# Reshaping a minibinder against a putative restriction endonuclease domain

The binder covers a surface near the N-terminus of the target sequence, made up of a short helix, a strand carrying both acidic and nonpolar side chains, and a neighboring loop that presents a histidine. The target is a putative restriction endonuclease domain-containing protein from Actinomycetes, and the sequence shown may be just one domain of it.

Target sequence: MSFFARHLDSAAPPELDALCRFTVDIDRQNRPEPDVAVLRSDALGSHEQTRVPATAVVLVVEVVGPDSVSRDRETKPLKYARAKIPHYWRVENEDGRAAVHVFELEPTTGSYTSVGIFRERMKADAPFSVNLDLTGIRTRHGRGK

Starting binder, 67 residues in three helices: SRRPKQRRWFYFFLRRNGIRSEEEVYEAFEELLDEFAEHFGISREEGEAVIEAFIGEFVEELERAAQ

Predicted structure:
Amino acid sequence: MSFFARHLDSAAPPELDALCRFTVDIDRQNRPEPDVAVLRSDALGSHEQTRVPATAVVLVVEVVGPDSVSRDRETKPLKYARAKIPHYWRVENEDGRAAVHVFELEPTTGSYTSVGIFRERMKADAPFSVNLDLTGIRTRHGRGK
Amino acid sequence: SRRPKQRRWFYFFLRRNGIRSEEEVYEAFEELLDEFAEHFGISREEGEAVIEAFIGEFVEELERAAQ
């Protein structure tokens, strides 16, 4: 997960930040801490701020772990889609190798649509230009634990 | 122009870890420095200098808020 935050933050334009495990405020009952959130920098005005509104979030990345597989695949994406977060990535462990499942919000349905699955190398143009070497993260199977 | 991102990251580290005082920052200093240097791809020496400046800003804000 620190791999994604570091590389996304480095690739992001100046108006966006990528942060690990920062609370996203969807509503009073839904305040997830995604593994990585990419968000508008202008939503970060107060040093006392402990969470960001979902409307400021551009991308959520969730790394699927053994204890959260069902939630990360089924429940969390529905909440993020309802909050109208434009981009969602689910990182799966396939035999010690990362597979990034990329989704985009379809605004007319309010649901995520699969864009693709990336292994070894990921190139994307949204939410910004991204080119990641995924082979560097298979040794971090235990991240976020 | 990475200094604004670095400052925002510093404050998120403090908030995420419940750090509210200068003493608590220094109690977490090595973890803070390690994560900062790793995140921004800079040396620990460069990271330390930047973090010390941010700590100074944080302390000034704490003093202002206490007025």
């Amino acid at each position: 997960m620190s791999f994604f935050a570091r590389h996304l933050d480095s690739a992001a334009p100046p108006e966006l930040d990528a942060l690990c495990r920062f609370t996203v405020d969807i509503d009073r009952q839904n305040r997830p801490e995604p593994d990585v959130a990419v968000l508008r920098s202008d939503a970060l005005g107060s040093h006392e701020q402990t969470r960001v509104p979902a409307t400021a979030v551009v991308l959520v990345v969730e790394v699927v772990g053994p204890d959260s597989v069902s939630r990360d695949r089924e429940t969390k994406p529905l909440k993020y889609a309802r909050a109208k977060i434009p981009h969602y990535w689910r990182v799966e462990n396939e035999d010690g190798r990362a597979a990034v499942h990329v989704f985009e919000l379809e605004p007319t349905t309010g649901s995520y649509t699969s864009v693709g699955i990336f292994r070894e190398r990921m190139k994307a143009d949204a939410p910004f230009s991204v080119n990641l070497d995924l082979t560097g993260i298979r040794t971090r199977h235990g991240r976020g634990k | 122009s990475r200094r604004p991102k670095q400052r925002r990251w510093f404050y998120f580290f403090l908030r995420r870890n419940g750090i509210r005082s200068e003493e608590e920052v220094y109690e977490a200093f090595e973890e803070l420095l390690d994560e900062f240097a790793e995140h921004f791809g800079i040396s620990r020496e460069e990271g330390e200098a930047v973090i010390e400046a941010f700590i100074g800003e944080f302390v000034e804000e704490l003093e202002r808020a206490a007025q």

All structures and effects on binding come from a structure prediction model, so they are presumably sensible estimates, but none is measured.

Each mutant is built on the template, the best design so far, and compared with it. Target residues are labeled as such; all others belong to the binder.

## The target's aspartates, strand and histidine loop

The first mutant is H39->Y + E61->Q. H39, in helix 2, rests against target A5 and D9 and hydrogen-bonds to the latter, while E61, in helix 3, hydrogen-bonds to target H47. The calculation strongly disfavors the pair and finds no reliable placement for the binder. Tyrosine may be too large for the histidine's site, though the two changes cannot be separated.

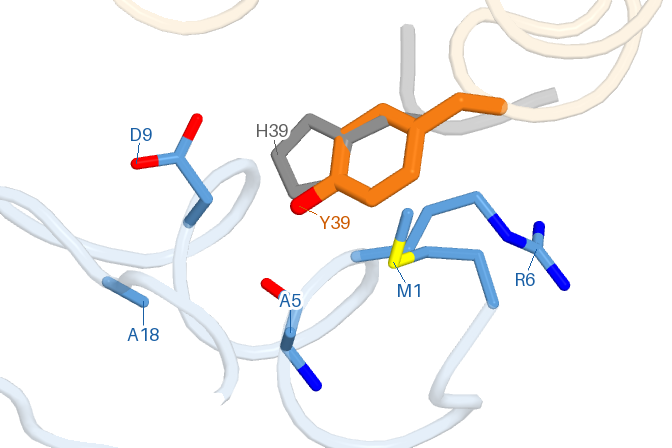
H39->Y near target A5, R6 and D9, with the old side chain in gray, the new one in orange and target residues in blue. Each close-up shows one of several predicted models, with close polar atoms joined by dashes; only those that persist from model to model count as bonds in the text.

H39->V + E61->S puts smaller side chains in place of the same partners of target D9 and H47. This mutant is also heavily disfavored, and its docking is uncertain. Valine has no side-chain hydrogen bond to offer and serine has less reach than glutamate, so both polar links may be lost.

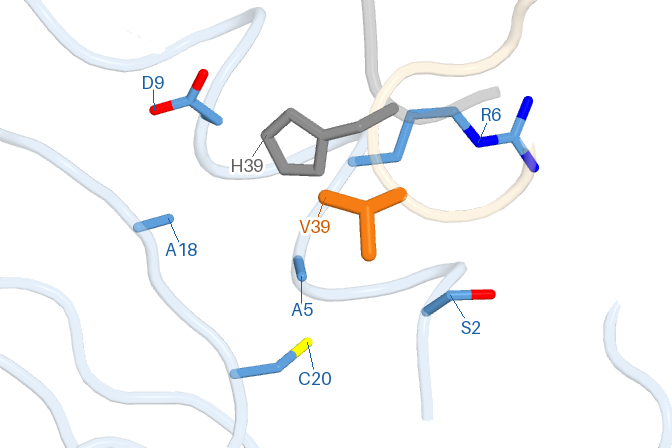
H39->V with target A5, D9 and A18.

F12->N changes a ring in helix 1 that lies against target L19 and F22. It is disfavored, though less severely than the preceding pairs. No dependable complex emerges, probably because a small polar amide covers this nonpolar patch poorly.

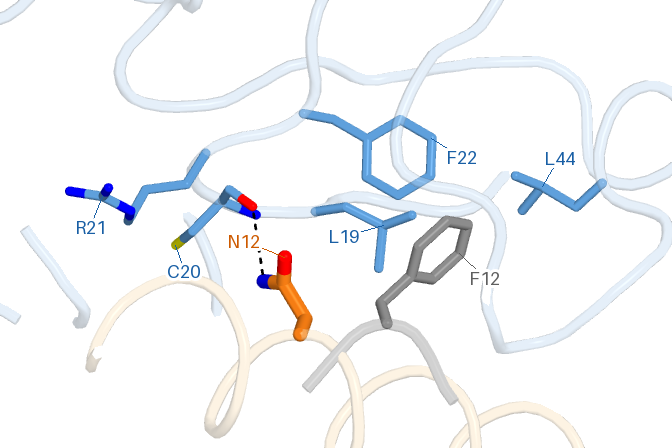
F12->N beside target L19, C20 and F22.

K5->M replaces a helix 1 lysine that forms salt bridges with target D9 and D17 and hydrogen-bonds to the backbone of target L16. The calculation comes down hard against it, leaving the binding mode unresolved. Methionine is similarly long and flexible, which suggests that the charged, hydrogen-bonding tip is what matters.

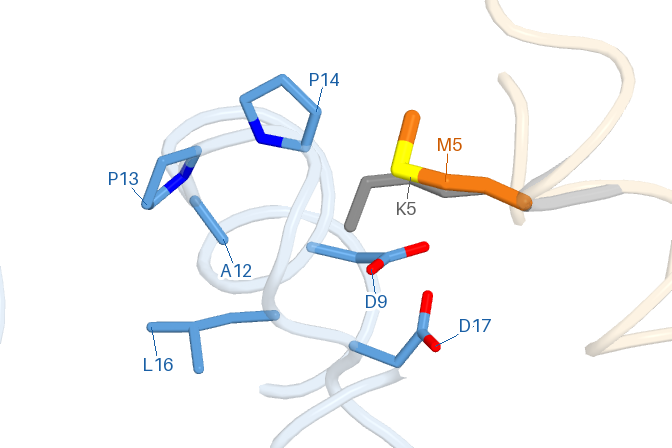
K5->M, overlaid on the template's pose, among target D9, L16 and D17.

In R15->S + H39->L, the helix 1 arginine being replaced touches target H47 and E48 and bonds to the former's backbone, while H39 is the partner of target A5 and D9. The combination is strongly disfavored, with no trustworthy pose. All three mutants lacking H39 fare badly, hinting that its bond to target D9 matters, but each carries a second change.

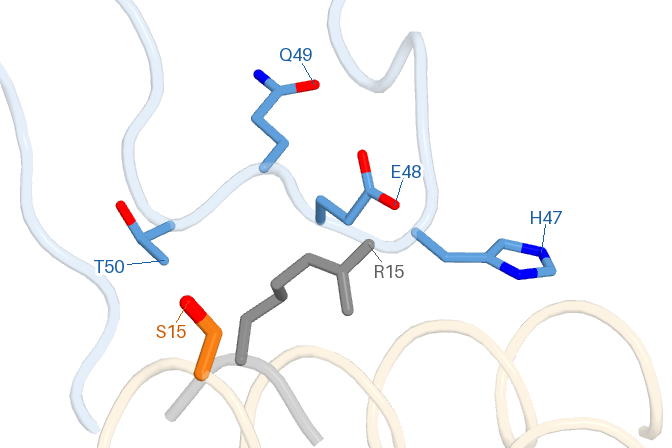
R15->S alongside target H47, E48 and Q49.

## Around the target's N-terminus

R2->S + F40->L alters two peripheral residues: R2 in helix 1 has no persistent target contact, and F40 in helix 2 only grazes target D9. The mutant is disfavored by a wide margin and cannot be placed with confidence. Direct contacts do not explain this; an effect on the binder's own fold is possible.

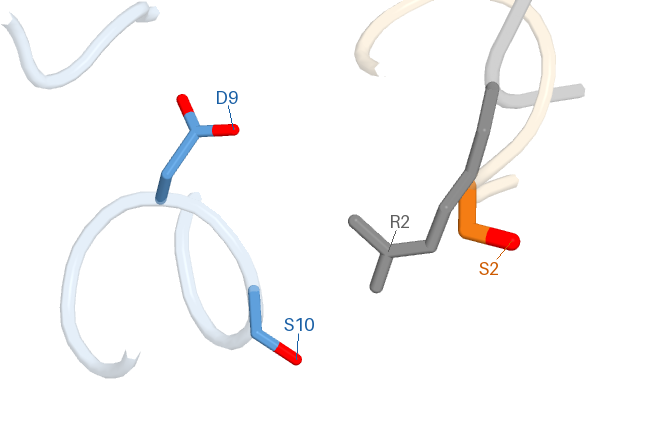
R2->S near target D9 and S10.

E38->Y changes a helix 2 glutamate that only brushes target S2 and R6. The calculation strongly favors it, and this mutant becomes the template. Y38 lies against target M1, S2 and R6, with a backbone hydrogen bond to that arginine, and nearby E35 gains contact with target M1. The broad ring probably supplies a packing surface that glutamate lacks.

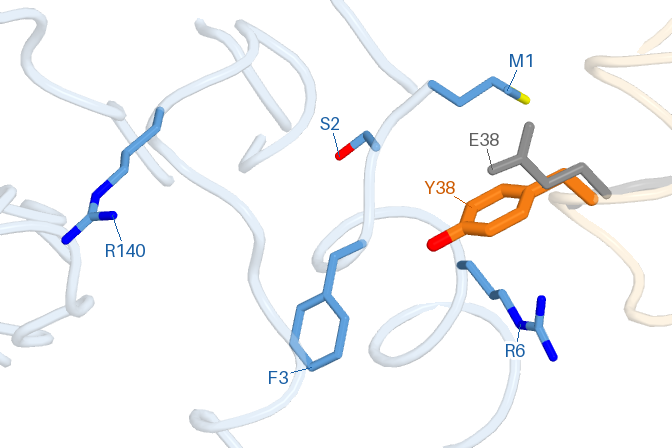
E38->Y with target M1, S2, F3 and R6.

Next is R15->L + F40->R. In the new template R15 leans on target E48, and F40 still only skims target D9. The pair is sharply disfavored, and no clear bound arrangement is found. Losing a positive charge beside target E48 could contribute, as could placing one where phenylalanine may support the binder's fold.

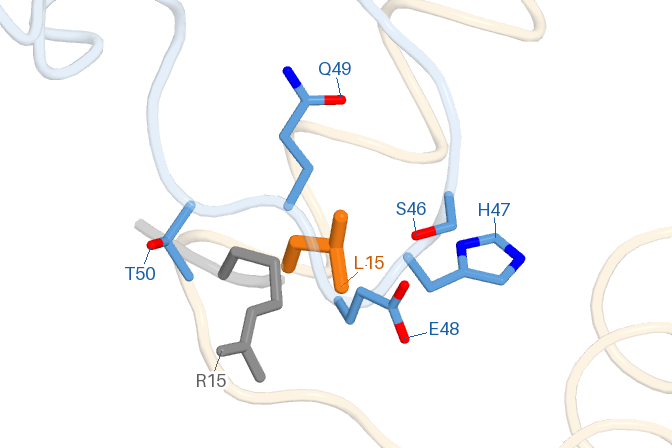
R15->L next to target H47, E48 and Q49.

F58->R changes a helix 3 residue that has no lasting contact with the target. The calculation is essentially indifferent, so the template keeps F58. Arginine finds no steady partner either. The hydrogen bond from E61 to target H47 disappears, suggesting that this bond contributes little.

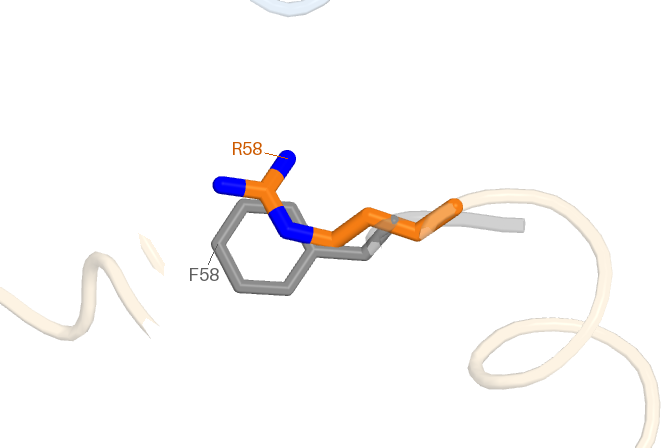
F58->R, with no target residue close enough to be drawn.

K5->E + Y38->E replaces both the lysine bonded to target D9 and L16 and the ring covering target M1, S2 and R6. It is strongly disfavored, with no credible pose. This sequence is simply the starting design with E5, so the loss of a defined interface points to position 5, where target D9 and D17 would likely repel a carboxylate.

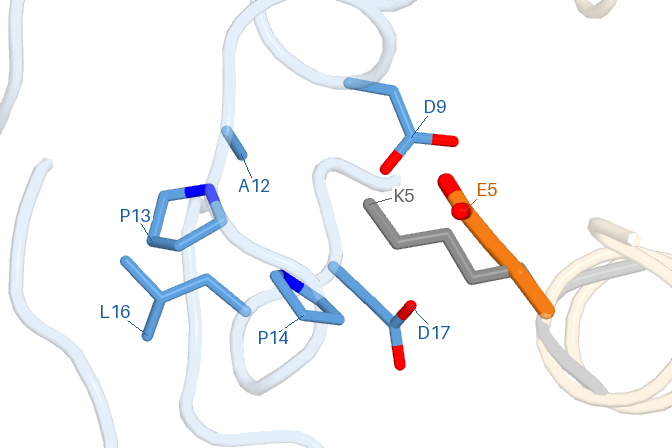
K5->E, superposed on the template's pose, with target D9, L16 and D17.

## The target's strand and flanking loops

R16->D reverses the charge of a helix 1 arginine that touches target R21, itself positive. The calculation disfavors the change heavily and gives no secure docking. Simple charge pairing would suggest the opposite, so this contact does not explain the result. Aspartate's short reach and poor helix propensity are possible causes.

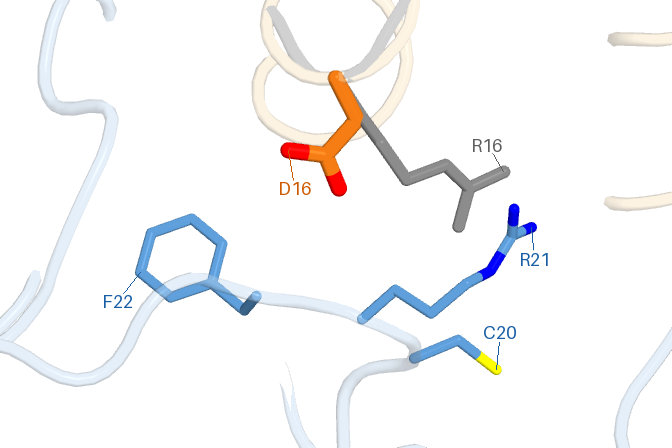
R16->D, laid onto the template's pose, near target C20, R21 and F22.

F12->Y + R15->S changes the ring that sits on target L19, C20 and F22, together with the arginine against target E48. The pair is favored, and both changes enter the template. Y12 keeps the contacts with target L19 and F22 and adds a hydrogen bond to the backbone of target C20. S15 touches target H47 and bonds to the backbone of target Q49. L14 and F58 now also meet target H47, while E61 loses its bond there.

Tyrosine plausibly adds a polar anchor without giving up the ring, and serine may let the loop settle closer, but neither can be credited alone. The tolerance of S15 here also casts more suspicion on H39->L in the earlier pairing.

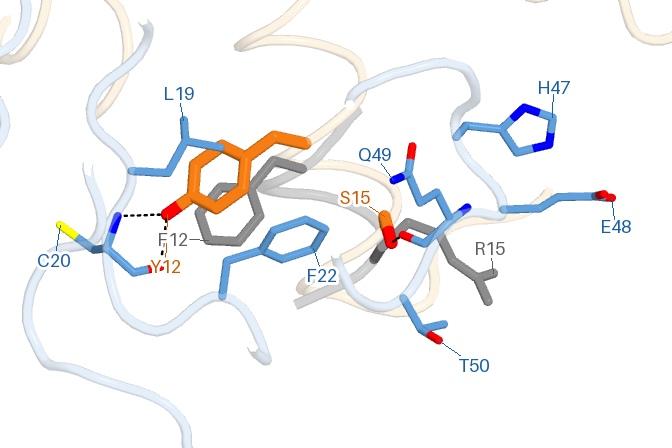
F12->Y and R15->S with target L19, C20, F22, H47 and Q49.

K5->I puts a branched hydrocarbon in place of the lysine that bonds to the backbones of target D9 and L16 and pairs with the aspartate's charge. The result is strongly disfavored, and the binder has no well-defined position. Like methionine, isoleucine cannot make these polar links, which probably explains the shared outcome.

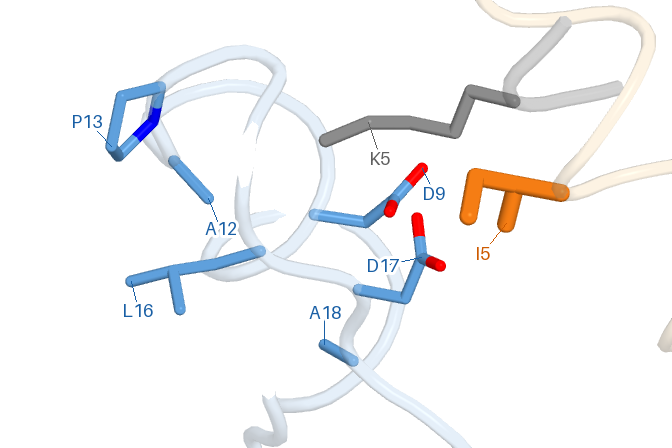
K5->I among target D9, L16 and D17.

Y12->D + F58->N exchanges two aromatic residues, one contacting target L19, C20 and F22 and the other target H47. The calculation disfavors this by a large margin and yields no convincing complex. Aspartate likely suits the nonpolar patch poorly, as asparagine appears to, although the loss of F58 may add to the cost.

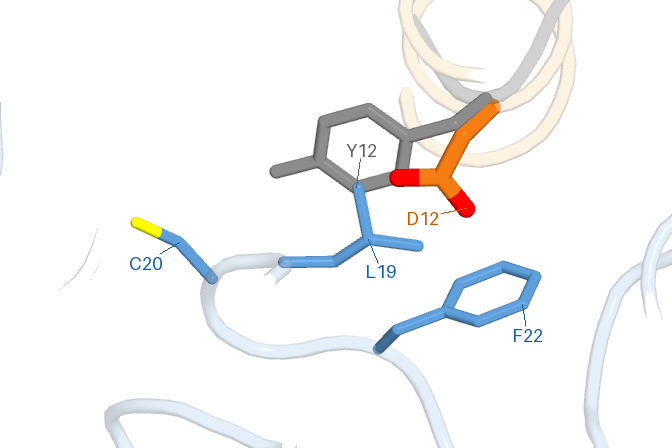
Y12->D, overlaid on the template's pose, beside target L19, C20 and F22.

K5->L + L14->A changes the partner of target D9 and L16 along with a helix 1 leucine that touches target H47. This mutant is strongly disfavored as well, its placement uncertain. The missing lysine amine could be enough to account for that, so little can be concluded about L14.

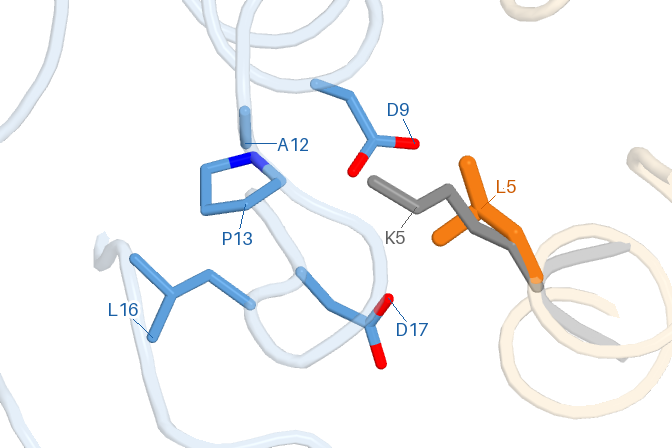
K5->L, placed in the template's pose, near target D9, L16 and D17.

Y11->S + Y12->R replaces adjacent tyrosines in helix 1, the first against target H47 and the second on the patch around target L19 and F22. The calculation weighs heavily against the pair, and no reliable interface remains to inspect. Removing both rings probably weakens packing on the loop and strand together, in unknown proportions.

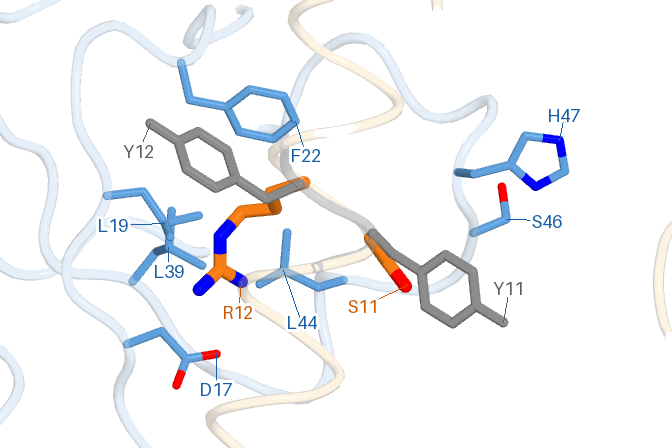
Y11->S and Y12->R, superposed on the template's pose, with target L19, F22, S46 and H47.

## The target's first helix and the end of its strand

Y38->E alone restores the original glutamate where tyrosine now contacts target M1 and R6. The reversion is strongly disfavored. The binder still docks and keeps its backbone hydrogen bond to target R6, but the ring's packing is gone, and L14 and F58 lose contact with target H47. Y38 thus appears to help seat the binder across the wider interface.

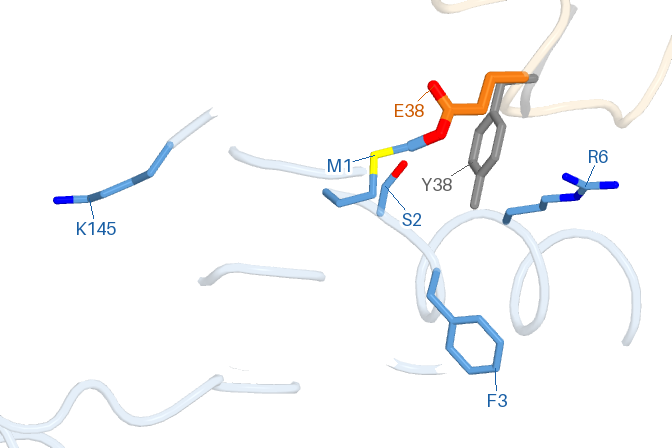
Y38->E with target M1, S2 and R6.

K5->E + Y12->F reverses the charge facing target D9 and removes the hydroxyl from the residue bonded to the backbone of target C20. The calculation sharply disfavors the mutant and cannot settle on a pose. Earlier templates dock with F12, so E5 is the likelier main cause.

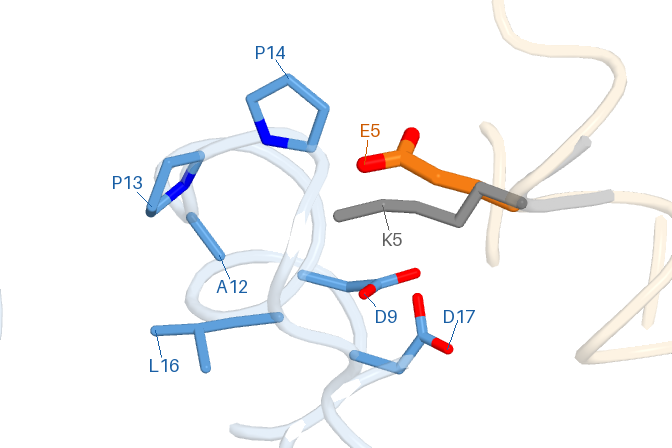
K5->E, laid onto the template's pose, among target D9, L16 and D17.

R16->K + F54->L changes the arginine close to target R21 and a helix 3 phenylalanine with no stable target contact. The pair is favored by the calculation and becomes the template. K16 still sits near the like charge of target R21, and L54 makes no steady contact. Y11 gains contact with target S46, while S15 no longer rests on target H47. These shifts do not clearly explain the gain, which could come from either change, perhaps through a small adjustment in helix packing.

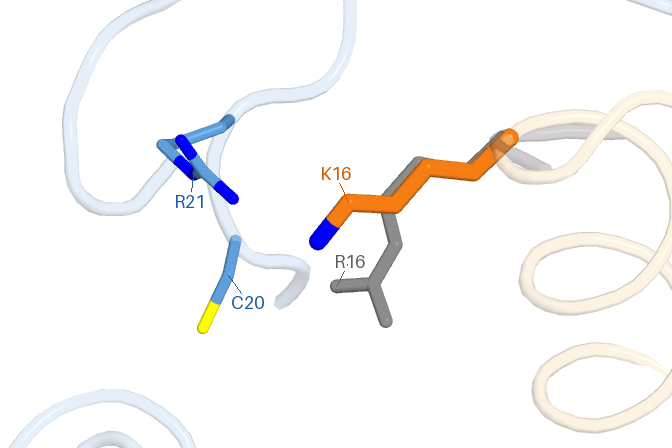
R16->K near target C20 and R21.

## The whole interface

The best design overall carries F12->Y + R15->S + R16->K + E38->Y + F54->L. The calculation strongly favors it over the start and predicts its interface with confidence.

Final sequence: SRRPKQRRWFYYFLSKNGIRSEEEVYEAFEELLDEFAYHFGISREEGEAVIEALIGEFVEELERAAQ

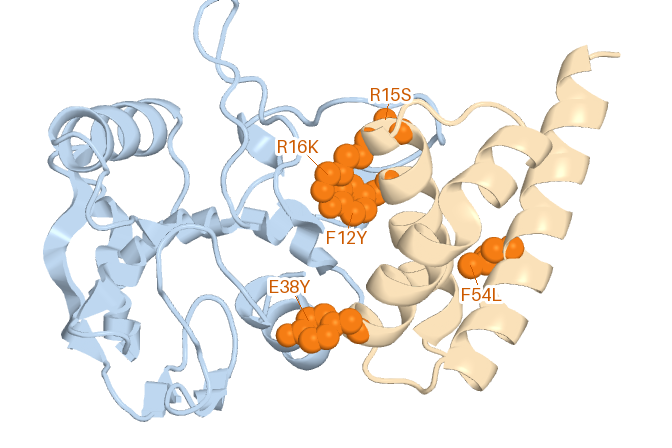
The final complex, with the target in pale blue, the binder in pale orange and side chains that differ from the start as orange spheres.

The predictions favor a binder that lays helix 1 along the target's strand and histidine loop while helix 2 covers the target's N-terminus. The clearest preferences are lysine at position 5, engaging target D9 and the backbone of target L16; tyrosine at 38, covering target M1, S2 and R6; and an aromatic ring at 12, over target L19 and F22. Tyrosine at 12 together with a small serine at 15 is the preferred combination, with both bonding to the target's backbone.

Other positions rest on less direct evidence. Histidine at 39 appears to suit target A5 and D9, but is never changed alone. R8 bonds to target D17 and S41 and is untested. Y11, L14 and F58 gather bulky side chains around target H47, where the hydrogen bond from E61 seems dispensable. A long, positive side chain is accepted at 16 despite nearby target R21.

The predictions argue against nonpolar or acidic residues at 5, giving up the ring at 12, glutamate at 38 and aspartate at 16. They also suggest caution with F40: it hardly meets the target, yet both double mutants that replace it are strongly disfavored.